# Fitting an Antibody Around a Proline Loop

A proline sits on a loop of our target, with side chains from two antibody loops gathered against it. What else does this surface ask for? The target is a bacterial glyoxalase/bleomycin resistance protein/dioxygenase, and the binder is an antibody Fv. All structures and outcomes here are computed, so real binding may differ.

Target: MKRFHIALAVANLDESIGDYSRRLGQSPSAVVPGQYAMWRTDLLNFSINEKPEKAGQLRHIGFEDDAAEGYSSSFDVNGLEWELFSAAEQDARIVSTYGIPAPR

Starting binder: VH: EVKLEESGGGLVQPGGSMKLSCVASRFKLSNVWINWVRQSPEKGLEWVAQIKNKKKNYATHYAESVKGRFTISRDDSKSSVYLQMNNLRAEDTGIYYCTGNYGDNWGQGTLVTVSA VL: DIVMTQAAPSVPVTPGESVSISCRSSKSLLEKYGLTELYWFLQRPGQSPQLLIYRASDRYSGVPDRFSGSGSGTAFTLRISRVEAEDVGVYYCMQALEYPLTFGAGTKLELK

The two are predicted to dock like this:
């Protein structure tokens, strides 16, 4: 099973959590104050990082795929980065980056 | 396993000083706000101080009961946060935890006993 | 300072039962973007506290589905369905709306 992955820069994390939780119909699967939030819906892996100077910019896209081995990425013809990773790999990176328990 | 680990507690006389350390392992402390929270039978869990990260200009906040006596600091290159405690009082006795953000990661605690 | 009140110092429960633990705040914990800054922790005997519920109703990572949080404004409830032996300990609520961060006095869950 795959989820489409979108990573977005935002100006204010808490404001964005309020807005995107309403739009996605659920609360985040992971939250790090002042830094990061991520939602896992049935079809979407949506993440945001607080980077006010880049607010609204797409950071990268890709696929969360249970069959993926490790993490990989490549650039498309327009220079956009496409990532491929499993949920377990993303969890491990969140843990090592922010020191929180693995997201559910 | 990611870990926060406190050290530096012990027995100290009233009016004395003590410095607690909190060391982060297997994650980037520079991404995390750190609090000290203490626990005693009389007062339960009591928040003591917080230091934010570089992104938030290392902003600090203190409980009124410790303001002017305690100083929280961090050294991200050593993956460490510190609590300098001066002019200690009996009411400062307790187990001191360092904890991430709003309690998402807790150390094991270090005991501070302030006794004549 | 915001005062957090847990009126029940202990709650006895039989394994398999459901139980509710209440917490009240002296002012609304709703912040300007619609988030409610209420957190629930469990401290098992001899252990450090651990986060169960953030922002009133969101289960933290690794927390079993039998734990749920509800409430808004000044009144909050932690519900534990089908209580298990490892759920024994002291449950604390905490507010993170304003400094100083403040905790309730705790509610001890005891098996009968």
């Amino acid at each position: 099973m795959k989820r489409f992955h979108i990573a977005l820069a935002v100006a204010n994390l808490d404001e964005s959590i309020g807005d995107y939780s309403r739009r996605l119909g659920q609360s985040p699967s992971a939250v790090v104050p002042g830094q990061y939030a991520m939602w896992r819906t049935d079809l979407l892996n949506f993440s945001i990082n607080e980077k006010p100077e880049k607010a609204g910019q797409l950071r990268h896209i890709g696929f969360e795929d249970d069959a993926a081995e490790g993490y990989s990425s490549s650039f498309d013809v327009n220079g956009l980065e496409w990532e491929l990773f499993s949920a377990a790999e993303q969890d491990a990176r969140i843990v090592s980056t922010y020191g929180i328990p693995a997201p559910r | 396993e990611v870990k926060l680990e406190e050290s530096g507690g012990g027995l100290v006389q009233p009016g004395g000083s003590m410095k607690l350390s909190c060391v982060a392992s297997r994650f980037k402390l520079s991404n995390v706000w750190i609090n000290w929270v203490r626990q005693s039978p009389e007062k339960g869990l009591e928040w003591v101080a917080q230091i934010k990260n570089k992104k938030k200009n290392y902003a600090t906040h203190y409980a009124e009961s410790v303001k002017g006596r305690f100083t929280i600091s961090r050294d991200d290159s050593k993956s460490s946060v510190y609590l300098q405690m001066n002019n200690l009082r009996a009411e400062d006795t307790g187990i001191y935890y360092c904890t991430g953000n709003y309690g998402d990661n807790w150390g094991q605690g270090t005991l501070v006993t302030v006794s004549a | 300072d915001i005062v957090m009140t847990q009126a029940a110092p202990s709650v006895p429960v039989t394994p398999g039962e459901s139980v509710s633990i209440s917490c009240r705040s002296s002012k609304s914990l709703l912040e300007k973007y619609g988030l409610t800054e209420l957190y629930w922790f469990l401290q098992r005997p001899g252990q450090s506290p651990q986060l169960l519920i953030y922002r009133a109703s969101d289960r933290y990572s690794g927390v079993p589905d039998r734990f749920s949080g509800s409430g808004s404004g000044t009144a909050f409830t932690l519900r534990i369905s089908r209580v298990e032996a490892e759920d024994v300990g002291v449950y604390y609520c905490m507010q993170a709306l304003e400094y100083p961060l403040t905790f309730g006095a705790g509610t001890k869950l005891e098996l009968k």

HC and LC mark the binder's heavy and light chains, each numbered sequentially; unmarked residues are the target's. Each trial modifies the reference, the best design so far.

## 1. HC W33V + LC Y33F + LC L35T

What is the net effect of these replacements? A large predicted loss of binding, with no reliable pose. In the reference, HC Trp33 rests on Pro33, LC Tyr33 lies against Asn12, Asp14 and Glu15, and LC Leu35 touches Asp14. All three shrink, perhaps sacrificing too much surface.

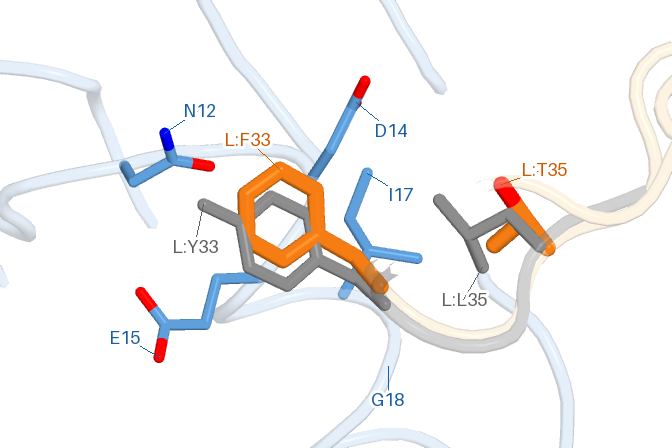
LC Y33F + LC L35T overlaid on the reference pose near Asn12, Asp14 and Glu15, with old side chains gray, new ones orange and target residues blue. In every panel, a dashed line is a polar contact in that particular model; the discussion ignores those that don't recur across predictions.

## 2. HC D104F

Does this replacement in the third HC loop strengthen binding? Yes, the prediction improves. Aspartate touched Ile100, whereas phenylalanine reaches both Ile100 and Pro33. These nonpolar neighbours plausibly suit an uncharged side chain better. The variant becomes the reference.

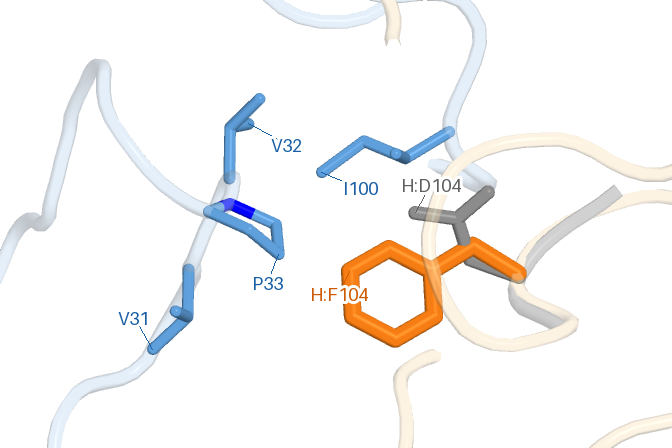
HC D104F beside Pro33 and Ile100.

## 3. HC N105Q + LC Y33F + LC D58S

Would this variant outcompete the reference? No, it is expected to lose. HC Gln105 keeps the hydrogen bond to Gly99's backbone and adds one to Tyr98's. LC Phe33 keeps the tyrosine's neighbours, and LC Ser58 still bonds to Ser27. These contacts leave the decline unexplained.

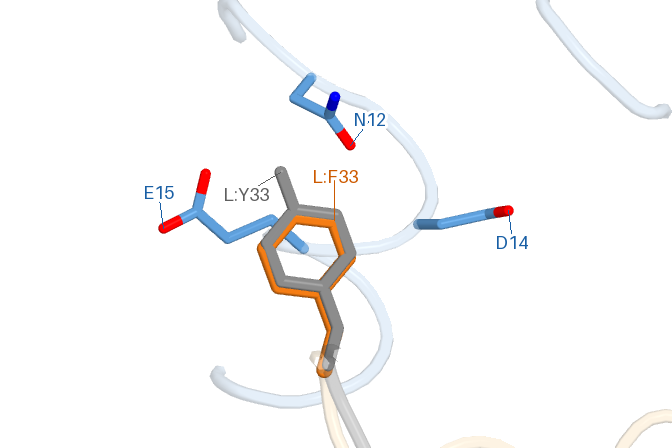
LC Y33F beside Asn12, Asp14 and Glu15.

## 4. HC K28D + HC K56R + LC Y60M

Do these replacements disrupt association? No, they are predicted to promote it. HC Asp28 retains a backbone-to-backbone hydrogen bond with Ser96, HC Arg56 preserves the salt bridge to Glu50, and LC Met60 takes over packing on Pro101.

Elsewhere, HC Val2 leaves Gly99, HC Phe27 leaves Tyr98, and LC Ser61 leaves Pro101. The contacts do not explain the gain, and no single replacement can claim it. All three enter the reference.

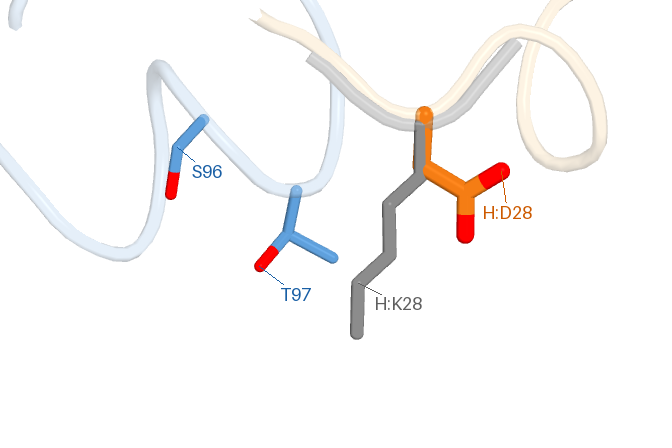
HC K28D beside Ser96 and Thr97.

## 5. HC F104S

What's the verdict here? Neutral, with predicted binding about the same. Serine keeps Ile100 but loses Pro33, while HC Val2 regains Gly99 and LC Ser61 touches Pro103. Perhaps trial 2 owed more to removing aspartate than to adding a ring. The reference keeps phenylalanine.

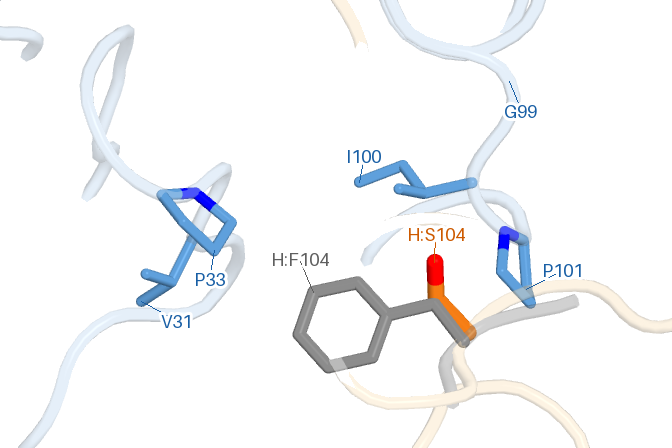
HC F104S near Pro33 and Ile100.

## 6. HC W33F

What is the net effect of a smaller aromatic in the first HC loop? A loss in predicted binding. Tryptophan packs against Pro33, but phenylalanine only grazes it. Proline stacks well on aromatic faces, and the broader indole probably supplies the necessary reach.

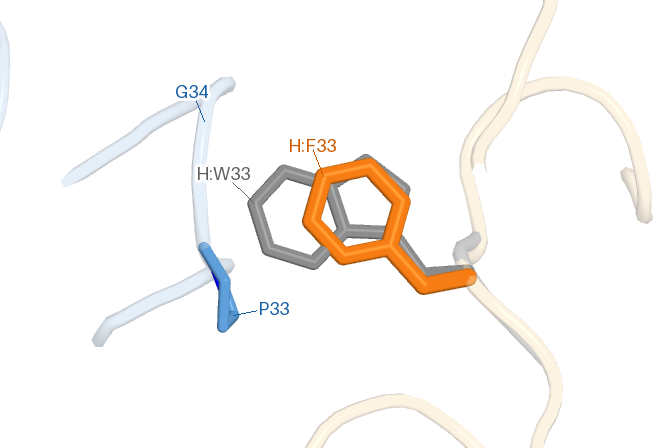
HC W33F beside Pro33 and Gly34.

## 7. LC Y33I

Does isoleucine in the first LC loop strengthen binding? No, predicted binding is much weaker, and no dependable pose emerges. Tyrosine spanned Asn12, Asp14 and Glu15, as phenylalanine did in trial 3. A flat ring may cover this polar patch in a way a branched chain cannot.

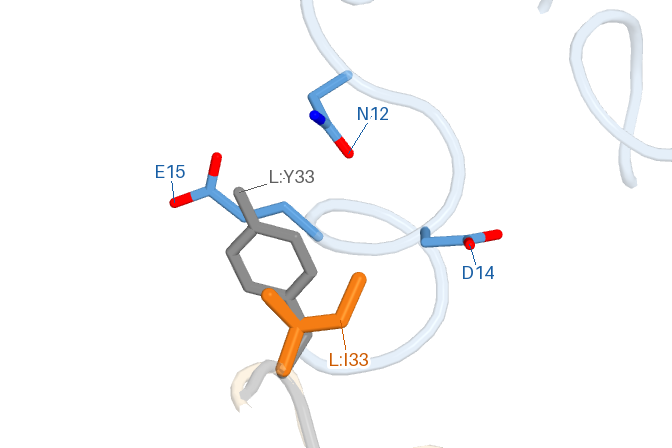
LC Y33I overlaid on the reference pose near Asn12, Asp14 and Glu15.

## 8. HC F27G + LC Y33L + LC Y54V

Would this variant outcompete the reference? No, it is predicted to lose heavily, and its placement is uncertain. Three rings disappear: HC Phe27 against Ser96 and Gly99, LC Tyr33 against its polar patch, and framework LC Tyr54, which touched Val31 and hydrogen-bonded to Pro28's backbone. Any of these losses could matter.

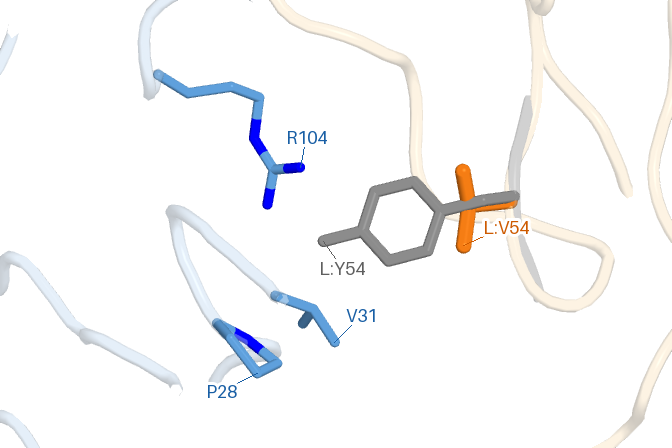
LC Y54V overlaid on the reference pose near Pro28 and Val31.

## 9. HC F104V + LC L35N + LC R55V

Does this combination disrupt association? Yes, severely in the prediction, leaving no trustworthy pose. LC Leu35 packed against Asp14 and Ile17, and LC Arg55 formed a salt bridge with Asp14, which valine cannot. Since HC position 104 tolerated serine, suspicion leans toward the LC replacements.

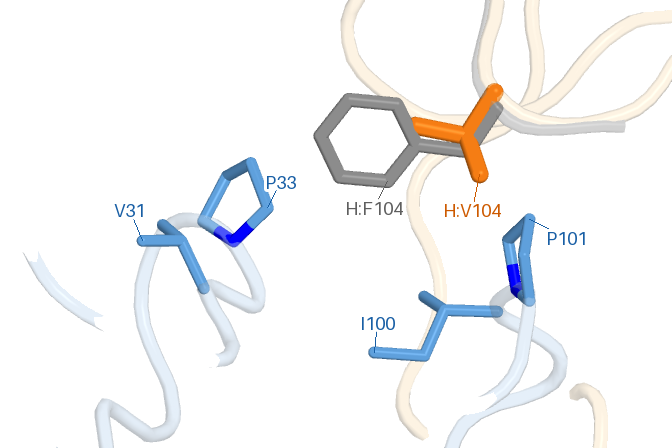
HC F104V overlaid on the reference pose near Pro33 and Ile100.

## 10. HC N31G + HC F104Y + LC R59K

What's the verdict on these three? Strongly unfavourable for predicted binding. HC Tyr104 keeps its packing and adds a hydrogen bond to Val31's backbone. HC Gly31 retains the backbone bond to Gln35, but loses asparagine's bond to Thr97's backbone and its contact with Tyr98.

LC Lys59 loses the backbone bond to Arg104 and puts a positive charge near it, while LC Glu31 approaches the similarly charged Asp14. Lost contacts and repulsion plausibly outweigh the new bond.

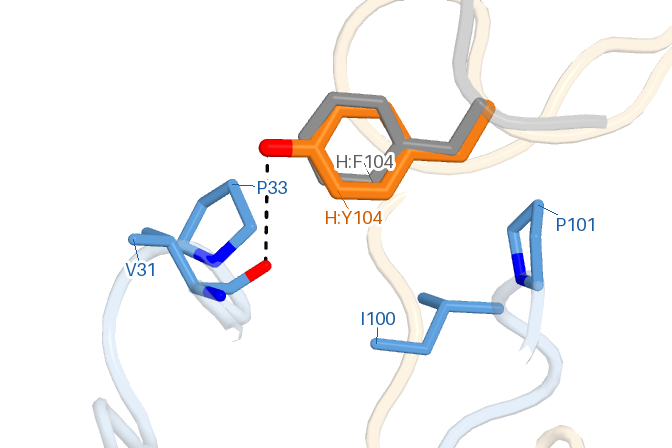
HC F104Y beside Val31, Pro33 and Ile100.

## 11. HC N101G + LC R59F + LC S61T

What is the net effect here? A steep predicted loss, without a credible pose. HC Asn101 touched Pro33, LC Arg59 bonded through its backbone to Arg104, and LC Ser61 bonded to Ala102's backbone. Glycine may loosen its loop, or the bulkier LC residues may crowd the target's tail.

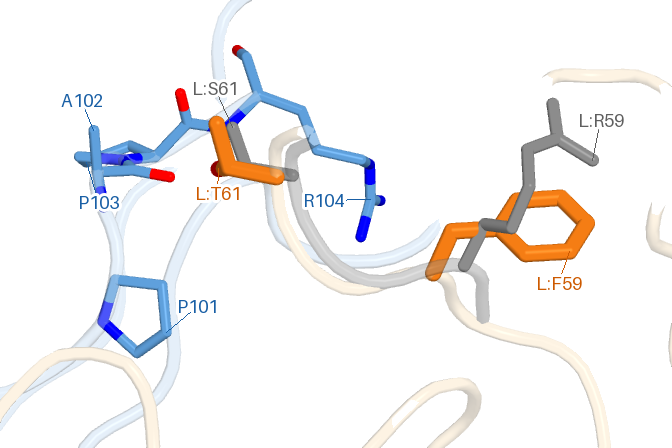
LC S61T + LC R59F overlaid on the reference pose near Ala102 and Arg104.

## 12. HC Y102S + HC F104G + LC R55K

Do these replacements strengthen binding? No, predicted binding falls sharply, and the pose is unresolved. Two rings that packed on Pro33 vanish together, which may leave it poorly covered. Lysine preserves the charge of LC Arg55, though perhaps not its salt-bridge geometry with Asp14.

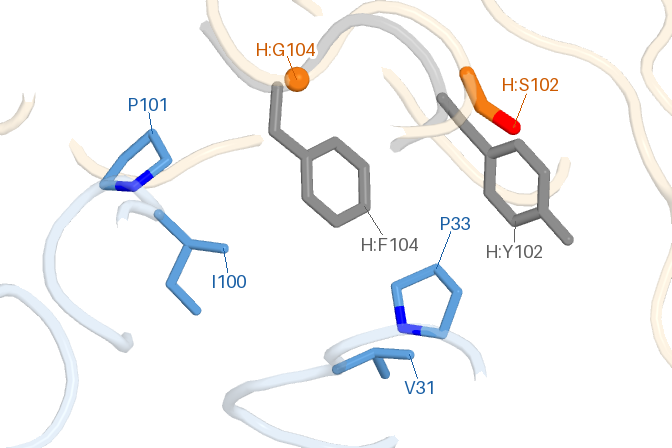
HC Y102S + HC F104G overlaid on the reference pose near Pro33 and Ile100.

## 13. HC F27R + HC D28Y + LC Y33F

Would this variant outcompete the reference? No, it is expected to trail far behind, with no convincing pose. LC Phe33 held its contacts in trial 3, which points tentatively to the HC pair. Arginine puts charge where a ring met Ser96 and Gly99, and tyrosine may disturb the neighbouring backbone bond to Ser96.

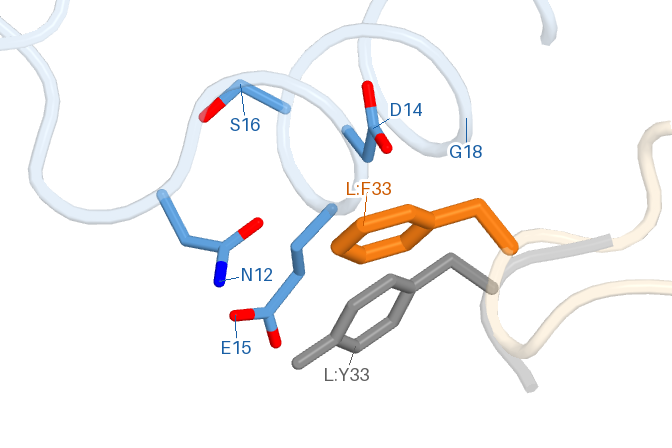
LC Y33F overlaid on the reference pose near Asn12, Asp14 and Glu15.

## 14. HC N101T + HC Y102E + LC D58N

Does this set disrupt association? Yes, greatly in the model, which cannot place the binder reliably. HC Asn101 and HC Tyr102 both touched Pro33, and LC Asp58 bonded to Ser27. Exchanging a ring for a carboxylate beside proline seems costly, although this trial cannot isolate it.

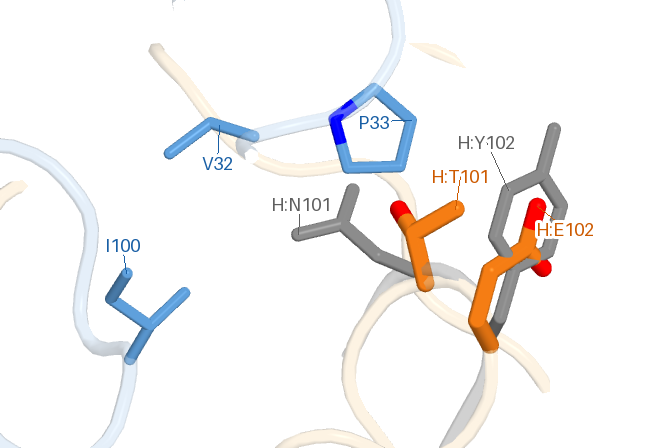
HC N101T + HC Y102E with Val32, Pro33 and Ile100.

## 15. HC D28T + HC V32F + HC K55R

What's the verdict on this trio? Unfavourable, with far weaker predicted binding and no secure pose. HC Asp28 bonded to Ser96, HC Val32 only brushed Tyr98, and HC Lys55 hydrogen-bonded to the backbones of Gly34 and Glu50. Phenylalanine or arginine may be too bulky here.

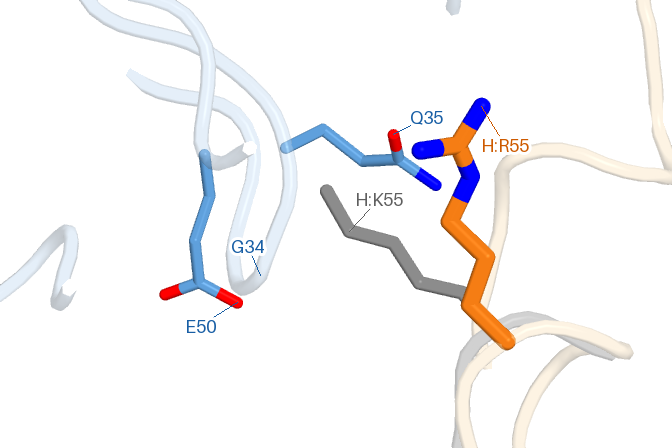
HC K55R overlaid on the reference pose near Gly34, Gln35 and Glu50.

## What the target wants

The best design comes from trial 4 and carries HC K28D + HC K56R + HC D104F + LC Y60M. Its predicted binding is far better than the start's, with moderate confidence in the interface.

Final binder: VH: EVKLEESGGGLVQPGGSMKLSCVASRFDLSNVWINWVRQSPEKGLEWVAQIKNKKRNYATHYAESVKGRFTISRDDSKSSVYLQMNNLRAEDTGIYYCTGNYGFNWGQGTLVTVSA VL: DIVMTQAAPSVPVTPGESVSISCRSSKSLLEKYGLTELYWFLQRPGQSPQLLIYRASDRMSGVPDRFSGSGSGTAFTLRISRVEAEDVGVYYCMQALEYPLTFGAGTKLELK

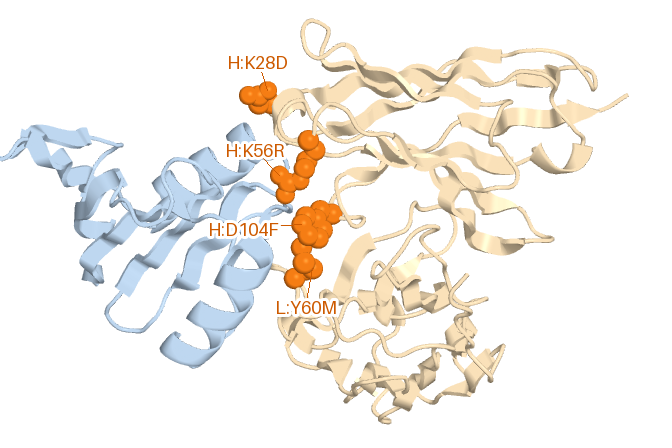
The final complex, with the target pale blue, the binder pale orange and side chains that differ from the start as orange spheres.

The predictions favor covering Pro33 with HC Trp33, supported by HC Asn101 and HC Tyr102, and an uncharged residue, phenylalanine or serine, at HC position 104 beside Ile100. On the acidic side, they favor a ring at LC position 33, with LC Leu35 and LC Arg55 meeting Asp14. Glu50 pairs with a positive side chain at HC position 56.

The best model also keeps packing from HC Phe27 and LC Met60, and hydrogen bonds to the target's backbone from HC Asn31, HC Lys55, HC Asn105, LC Tyr54 and LC Ser61, though none was tested alone. The clearest things to avoid are shrinking HC Trp33 and replacing LC Tyr33 with an aliphatic residue. More tentatively, the predictions discourage stripping several rings at once or bringing like charges near Asp14 and Arg104.